The target is a protein adenylyltransferase, with this sequence: MSLYADVLEKRDDILRIAAGHGARTVRLFGSVVRGEETPESDIDLLVEFEPGRNLLDHVALVQDLENLLGRTVDVVTEGGLHWYIRDRIHREAVPL

The starting nanobody, numbered sequentially rather than by an antibody scheme, is: EVQLLESGGGEVQPGGSLRLSCAASGFEFDVILLSWYRQAPGKQREWVSVIFSDGRTFYAESVKGRFTISRDNAKNTLYLQMSSLRAEDTAVYYCAKIYWTTTDEVVSLRFYWGQGTLVTVKP

The predicted pose of the binder on its target:
């Protein structure tokens, strides 16, 4: 089963967990979206946190998603994208 | 290379106390987030406590008032002082380094886990 299919199977749980930590948008990007993933690939999610959320919310979201998905999850914000790649990531990112 | 080694676990009576230690090496101890997690048999790993580089501490509701996280930067050691222990505190306790990494110009959070130390609170 592909990693993309695994993510979609858990879509509702991912969105529920994200909302619980104040992430109001969640998009999938990276190798999984490009069809280039390997068995060792991480899951890359671009999120937008509500104003007033802090690093503790971010850490908790990563941990809860890694528990759910059983692998490394990169939870990335707009500020975590280097300006050079920002447009490319926004073009490839797919809403969950 | 990063290494985290927990110690101090053991068997304890209800209401008892234990102090867990996490010896750290291979990174700048005072510039990252350090945390304790635990995993009870048949359950998912859950967050217990975190200490920020600026010294702020936060706790899961289930352990507030009973557990205290601290660190000794001179010894590169993270601590968890546990008191008023209950049966539900039985778990393997892990320390974790939580750090920012950059891969392919994307900045993300990663966890590095220790091996764990078992705490058993007798029925």
């Amino acid at each position: 089963m592909s990693l993309y299919a695994d993510v979609l199977e858990k879509r509702d749980d991912i969105l529920r967990i994200a909302a619980g930590h104040g992430a109001r948008t969640v998009r999938l990007f990276g190798s999984v979206v490009r069809g280039e993933e390997t068995p060792e690939s991480d899951i890359d999610l671009l999120v937008e946190f509500e104003p007033g959320r802090n690093l503790l919310d971010h850490v908790a979201l990563v941990q809860d998603l890694e528990n759910l998905l059983g692998r490394t999850v990169d939870v990335v914000t707009e500020g975590g994208l280097h300006w050079y790649i920002r447009d490319r990531i926004h073009r490839e990112a797919v809403p969950l | 290379e990063v290494q985290l080694l927990e110690s101090g676990g053991g068997e304890v009576q209800p209401g008892g106390s234990l102090r867990l230690s996490c010896a750290a090496s291979g990174f700048e101890f005072d510039v990252i987030l350090l945390s304790w997690y635990r995993q009870a048999p048949g359950k998912q790993r859950e967050w217990v406590s975190v200490i920020f580089s600026d010294g702020r501490t936060f706790y899961a509701e289930s352990v507030k008032g009973r557990f205290t996280i601290s660190r000794d930067n001179a010894k590169n050691t993270l601590y968890l002082q546990m008191s008023s222990l209950r049966a539900e505190d039985t778990a393997v306790y892990y320390c974790a380094k939580i750090y920012w990494t950059t891969t392919d110009e994307v900045v993300s959070l990663r966890f590095y886990w220790g091996q764990g130390t078992l705490v058993t609170v007798k029925p």

All structures and binding effects described here are computed, not measured.

The first variant is F111A, in the binder's CDR3, where the phenylalanine rests against V59, V62 and Q63 on a target helix. It comes out far behind the starting design in the prediction. The model cannot place it reliably, probably because alanine's methyl group leaves bare the largely nonpolar patch that the ring covered. The starting sequence remains the working design.

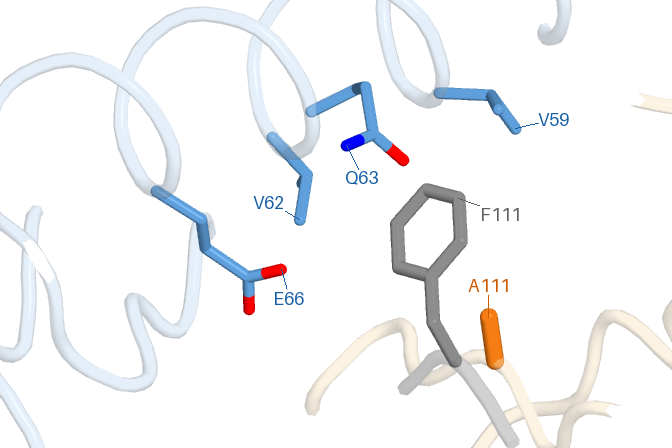
F111A beside target V59, V62, Q63 and E66, with the old side chain in gray, the new one in orange and target residues in blue. Throughout, dashed lines are the polar contacts of just the one model drawn; the text follows the consensus of the predictions, so the two can differ.

F58N+V107N changes a CDR2 ring that touches target L56 and a CDR3 valine that lies against target G80, sharing a backbone hydrogen bond with it. The predicted effect is negative. No dependable pose emerges. Asparagine may be a poor partner for the target leucine, or may hold the CDR3 backbone extended less well than valine does; the swaps cannot be judged separately.

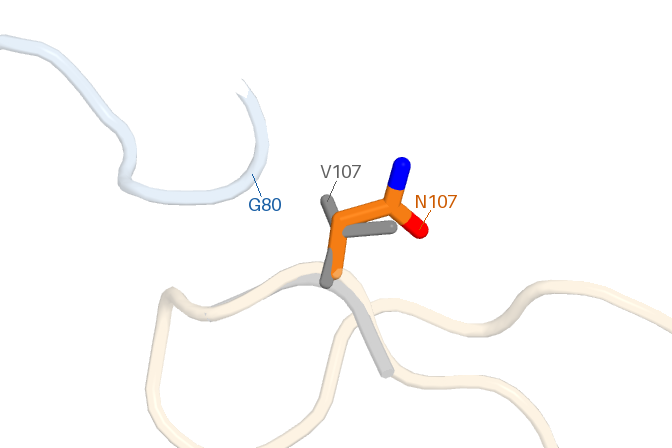
The V107N swap next to target G80.

In L109S+F111Y, both swaps face the same target helix: the binder's leucine contacts H58, V59 and V62 there, and its phenylalanine V59, V62 and Q63. By the model, this variant is far less likely to bind than the working design. Its placement is uncertain, but shortening one side chain and bringing two hydroxyls toward the target valines plausibly spoils a hydrophobic cluster.

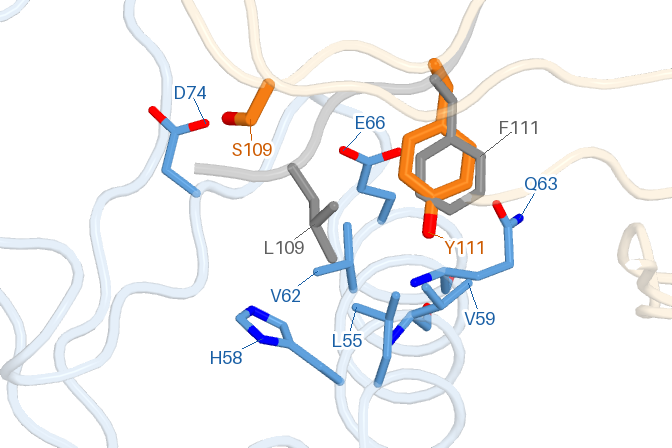
L109S+F111Y overlaid on the earlier design's pose, with target L55, H58, V59, V62, Q63, E66 and D74.

I98L+F111V alters two CDR3 residues that meet at target V59, with the phenylalanine also reaching target V62 and Q63. The variant scores far below the working design, and the model settles on no clear pose. Both replacements are hydrophobic, which suggests that size and shape also matter at one or both positions.

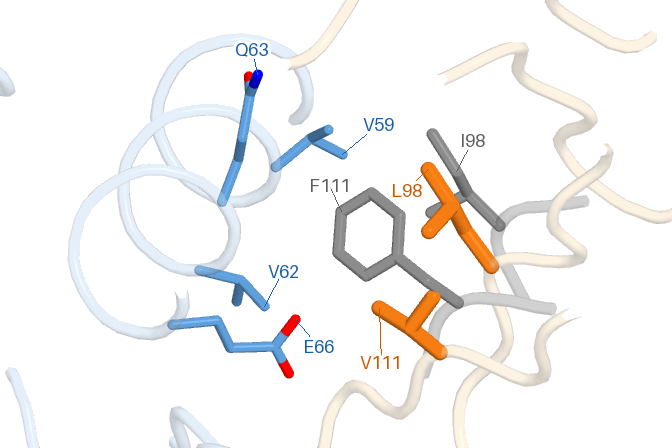
I98L+F111V near target V59, V62, Q63 and E66.

L109N+F111Y replaces the leucine lying on target H58, V59 and V62, along with the ring on target V59, V62 and Q63. The predicted effect is strongly negative. There is no trustworthy pose to inspect. Asparagine is close to leucine in size, so the cost may lie in burying its amide, accommodating the tyrosine hydroxyl, or both.

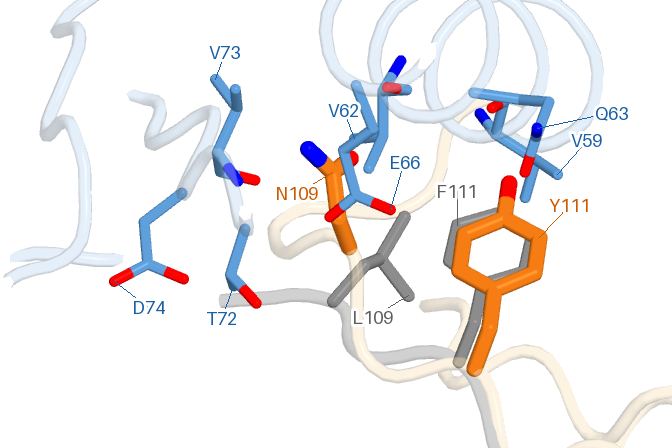
L109N+F111Y superimposed on the earlier design's pose, with target V59, V62, Q63, E66, T72, V73 and D74.

W100R exchanges a CDR3 tryptophan that leans on L55 and H58 of the target helix. It comes out ahead in the prediction and becomes the working design. The arginine only grazes target L55. Elsewhere, binder F52 gains contact with target L56, while binder R45 loses its backbone hydrogen bond to target N67. These contacts do not readily explain the gain, though removing the bulky indole may let neighboring residues settle better.

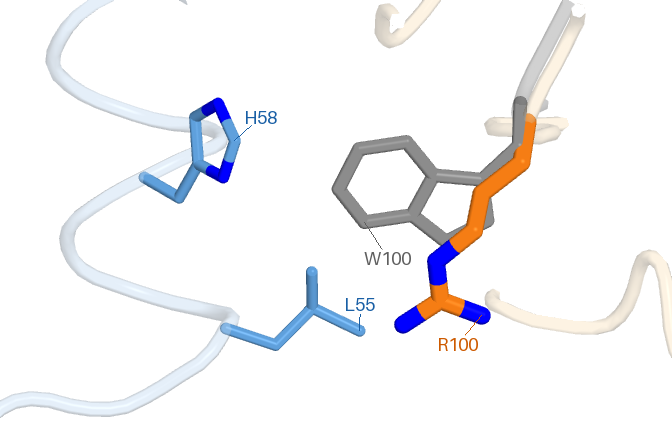
W100R alongside target L55 and H58.

E105G+V107T changes two CDR3 residues that hydrogen-bond to the target, backbone to backbone. The glutamate pairs with target H82 and touches both H82 and I85; the valine pairs with and rests on target G80. This variant scores above the working design, and both swaps are carried forward. The backbone bonds persist and threonine still lies against target G80, while glycine gives up the glutamate's packing. That packing therefore looks dispensable, although either swap could supply the gain.

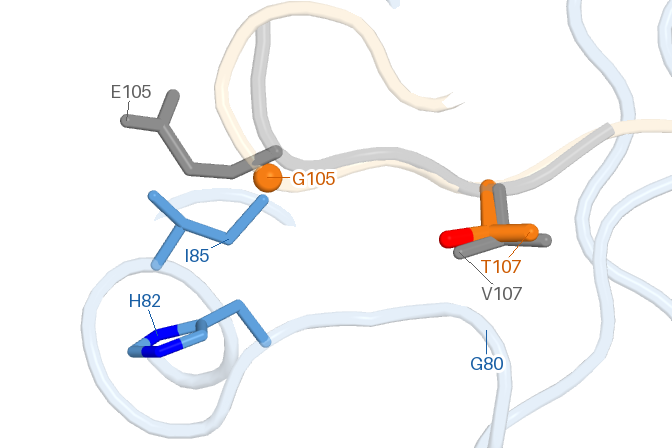
E105G+V107T with target G80, H82 and I85.

V50F+I98V enlarges a CDR2 valine that just brushes target L56 and trims the isoleucine on target V59. The prediction is essentially unchanged, so neither swap is kept. The new ring covers target L56 and V59, and binder V98 still reaches V59, but binder L33 loses target L55. The added and lost packing may simply cancel.

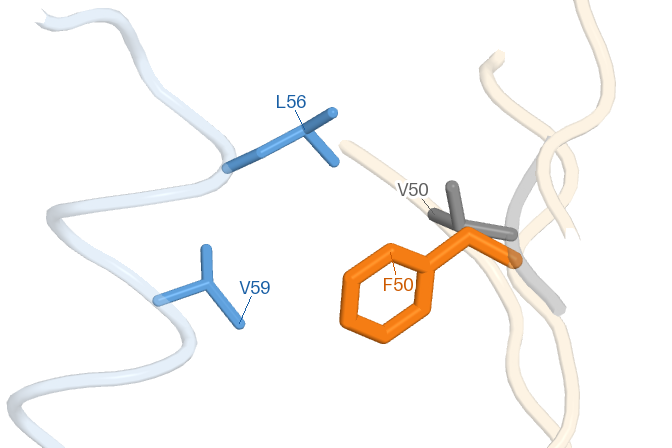
The V50F swap facing target L56 and V59.

V106L+F111K alters a CDR3 valine nestled among target F29, V76 and L81, and the phenylalanine that now sits on target V59 and V62. It falls far behind in the prediction. The leucine touches target F29 and I85, while the lysine leaves the valines for a hydrogen bond to target Q63 and a salt bridge with E66. Binder S108 loses its hydrogen bond to target D74, and binder R110 its contact with target T72. The new polar links apparently cannot repay these combined losses.

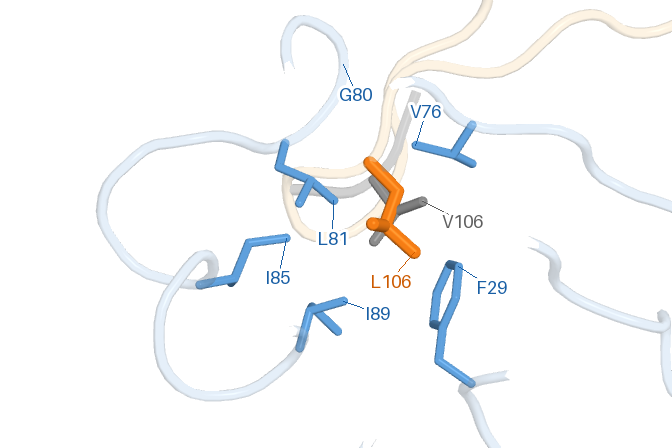
The V106L swap among target F29, V76, G80, L81, I85 and I89.

I32R+R110Y replaces a CDR1 isoleucine on target L55 and a CDR3 arginine that touches target T72 and forms salt bridges with target D42 and D74. The model rates this variant much less likely to bind and finds no convincing pose. Tyrosine cannot balance the two acids, and the new arginine would put a charge beside a leucine; either could be responsible.

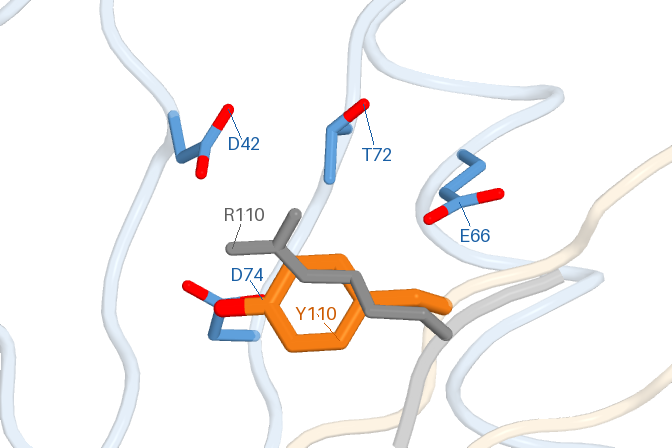
The R110Y swap laid onto the earlier design's pose, near target D42, E66, T72 and D74.

D104G removes a CDR3 side chain that has only glancing contact with target I85. It scores about level with the working design and is not adopted. Glycine makes similarly faint contact, suggesting that the aspartate contributes little at this edge of the interface.

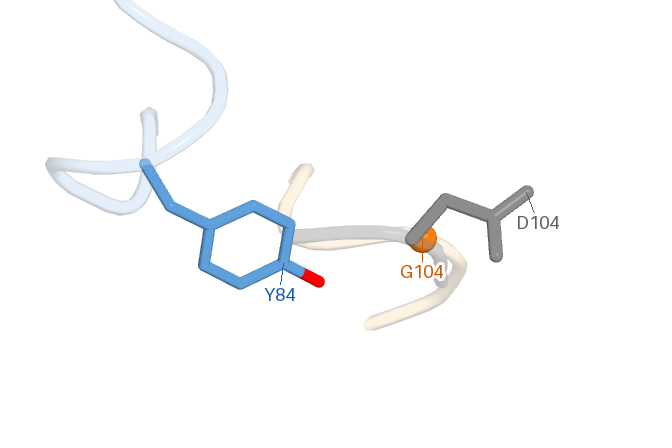
D104G shown with target Y84.

F58L+F111Y changes two binder rings, the first on target L56 and the second on target V59 and V62. The predicted effect is large and negative. The leucine makes no consistent contact, and the tyrosine trades the valines for target Q63 and a hydrogen bond to E66. Binder W47 picks up target L56 as binder F52 loses it; binder S108 again loses its bond to target D74, and binder R110 its contact with target T72. Those last two losses also accompanied lysine at 111, hinting that a polar group drawn toward target E66 displaces the adjoining loop, though neither variant isolates that swap.

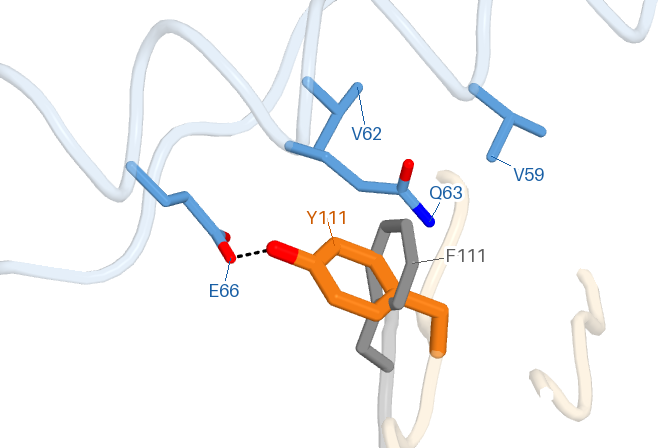
The F111Y swap beside target V59, V62, Q63 and E66.

V106Y+R110K swaps the valine among target F29, V76 and L81, and the arginine that bridges target D42 and D74 while touching T72. The variant comes out behind in the prediction. Lysine keeps both salt bridges but loses target T72. Tyrosine contacts target F29, D74, V76 and I85 and hydrogen-bonds to D44, but leaves L81, and binder T107 no longer rests on target G80. The larger ring may shift the loop, or lysine may be an incomplete substitute for arginine.

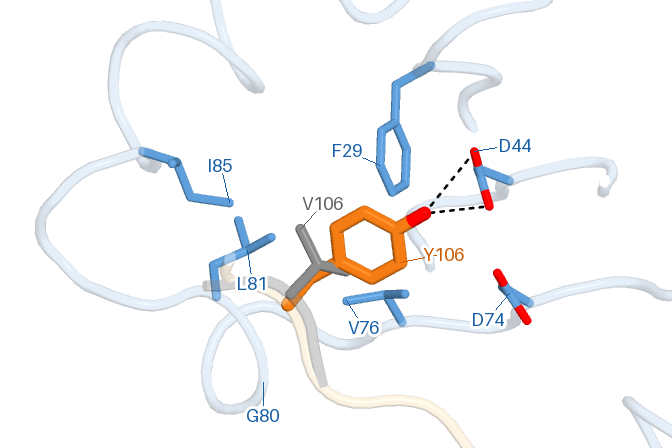
The V106Y swap surrounded by target F29, D44, D74, V76, G80, L81 and I85.

L109H changes only the leucine, which in the working design lies against target H58 and V59. This variant scores far below that design. Histidine touches target L55 and H58 but no longer V59. A flat, polar ring seems a poor replacement for an aliphatic side chain here, in keeping with the earlier variants carrying serine or asparagine.

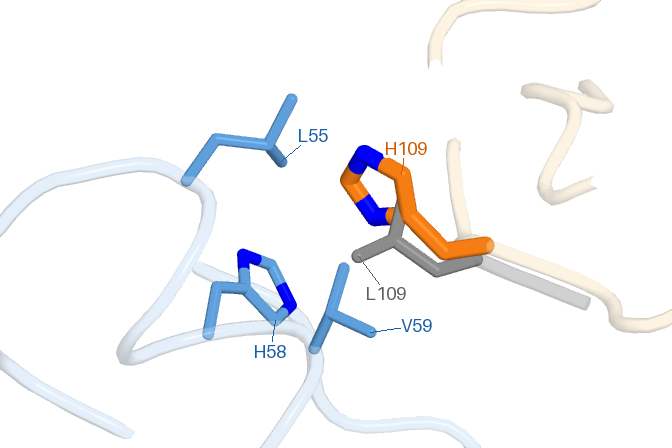
L109H against target L55, H58 and V59.

F52Q+T103V replaces a CDR2 ring on target L56 and a CDR3 threonine with no lasting target contact. The predicted effect is positive, and both swaps join the working design. Glutamine only skims target L56 and the valine still makes no stable contact, but binder L33 now reaches L56. Removing the ring may make room for that leucine, or valine may favor a useful loop shape; the credit cannot be assigned.

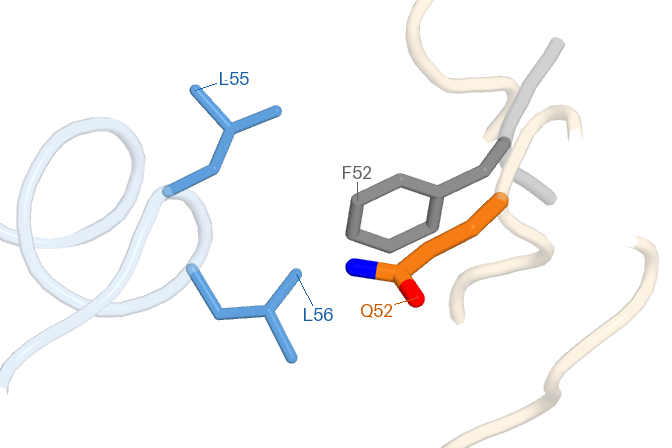
The F52Q swap near target L55 and L56.

V106Y+T107I changes the valine contacting target F29, V76 and L81, and the threonine that rests on target G80 and pairs with its backbone. By the model, it is less likely to bind than the working design. Isoleucine preserves both interactions with target G80. Tyrosine keeps the valine's partners, adds target D74 and I85, and hydrogen-bonds to target D44 and D74, so the contacts do not explain the decline. With both tyrosine variants behind, crowding or the cost of removing water from those acids is plausible but unproven.

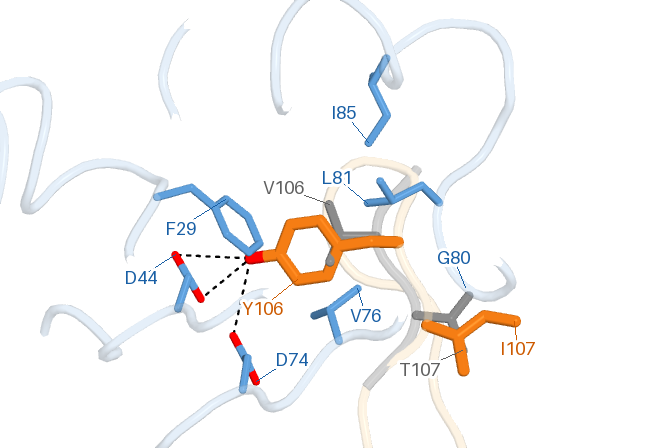
V106Y+T107I with target F29, D44, D74, V76, G80, L81 and I85.

The best design overall carries F52Q+W100R+T103V+E105G+V107T. It comes out far ahead of the start in the prediction, with an interface modelled at moderate confidence. Its sequence is: EVQLLESGGGEVQPGGSLRLSCAASGFEFDVILLSWYRQAPGKQREWVSVIQSDGRTFYAESVKGRFTISRDNAKNTLYLQMSSLRAEDTAVYYCAKIYRTTVDGVTSLRFYWGQGTLVTVKP

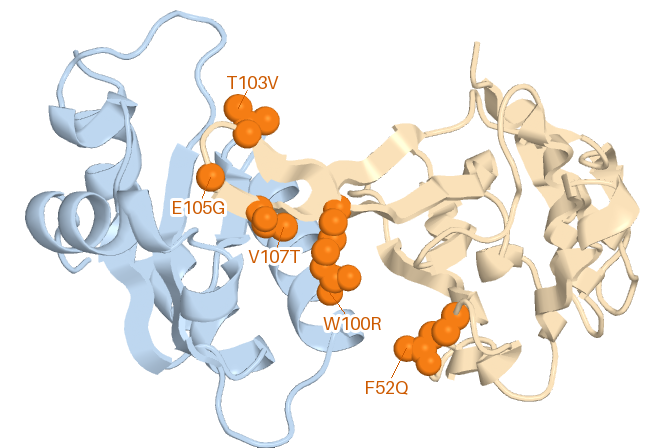
The whole final complex, with the target in pale blue, the binder in pale orange and side chains that differ from the start as orange spheres.

Against this target, the predictions favor a binder whose CDR3 covers the helix with well-fitted hydrophobic side chains: leucine at 109 on target L55, H58 and V59, and phenylalanine at 111 on target V59 and V62. Single swaps give the clearest evidence for these two positions. Binder I32, L33, V50, F58 and I98 extend the nonpolar cover over target L55, L56 and V59, while framework Y37 and W113 meet target Q63.

Beside the helix, paired swaps suggest a preference for a compact valine at 106, among target F29, V76 and L81, and for arginine at 110, opposite target D42 and D74. Binder S108 adds a hydrogen bond to that same D74. Positions 105 and 107 bond through their backbones to target H82 and G80, and glycine and threonine serve well there.

The predictions disfavor polar residues at 109, and every variant that shrinks 111, adds a polar group to it or enlarges 106 falls behind. Extra contacts alone are a poor guide: the favored design does without aromatic rings at 52 and 100, whereas variants that trade packing on the target's helical valines for polar bonds to its E66 are predicted to be much less likely to bind.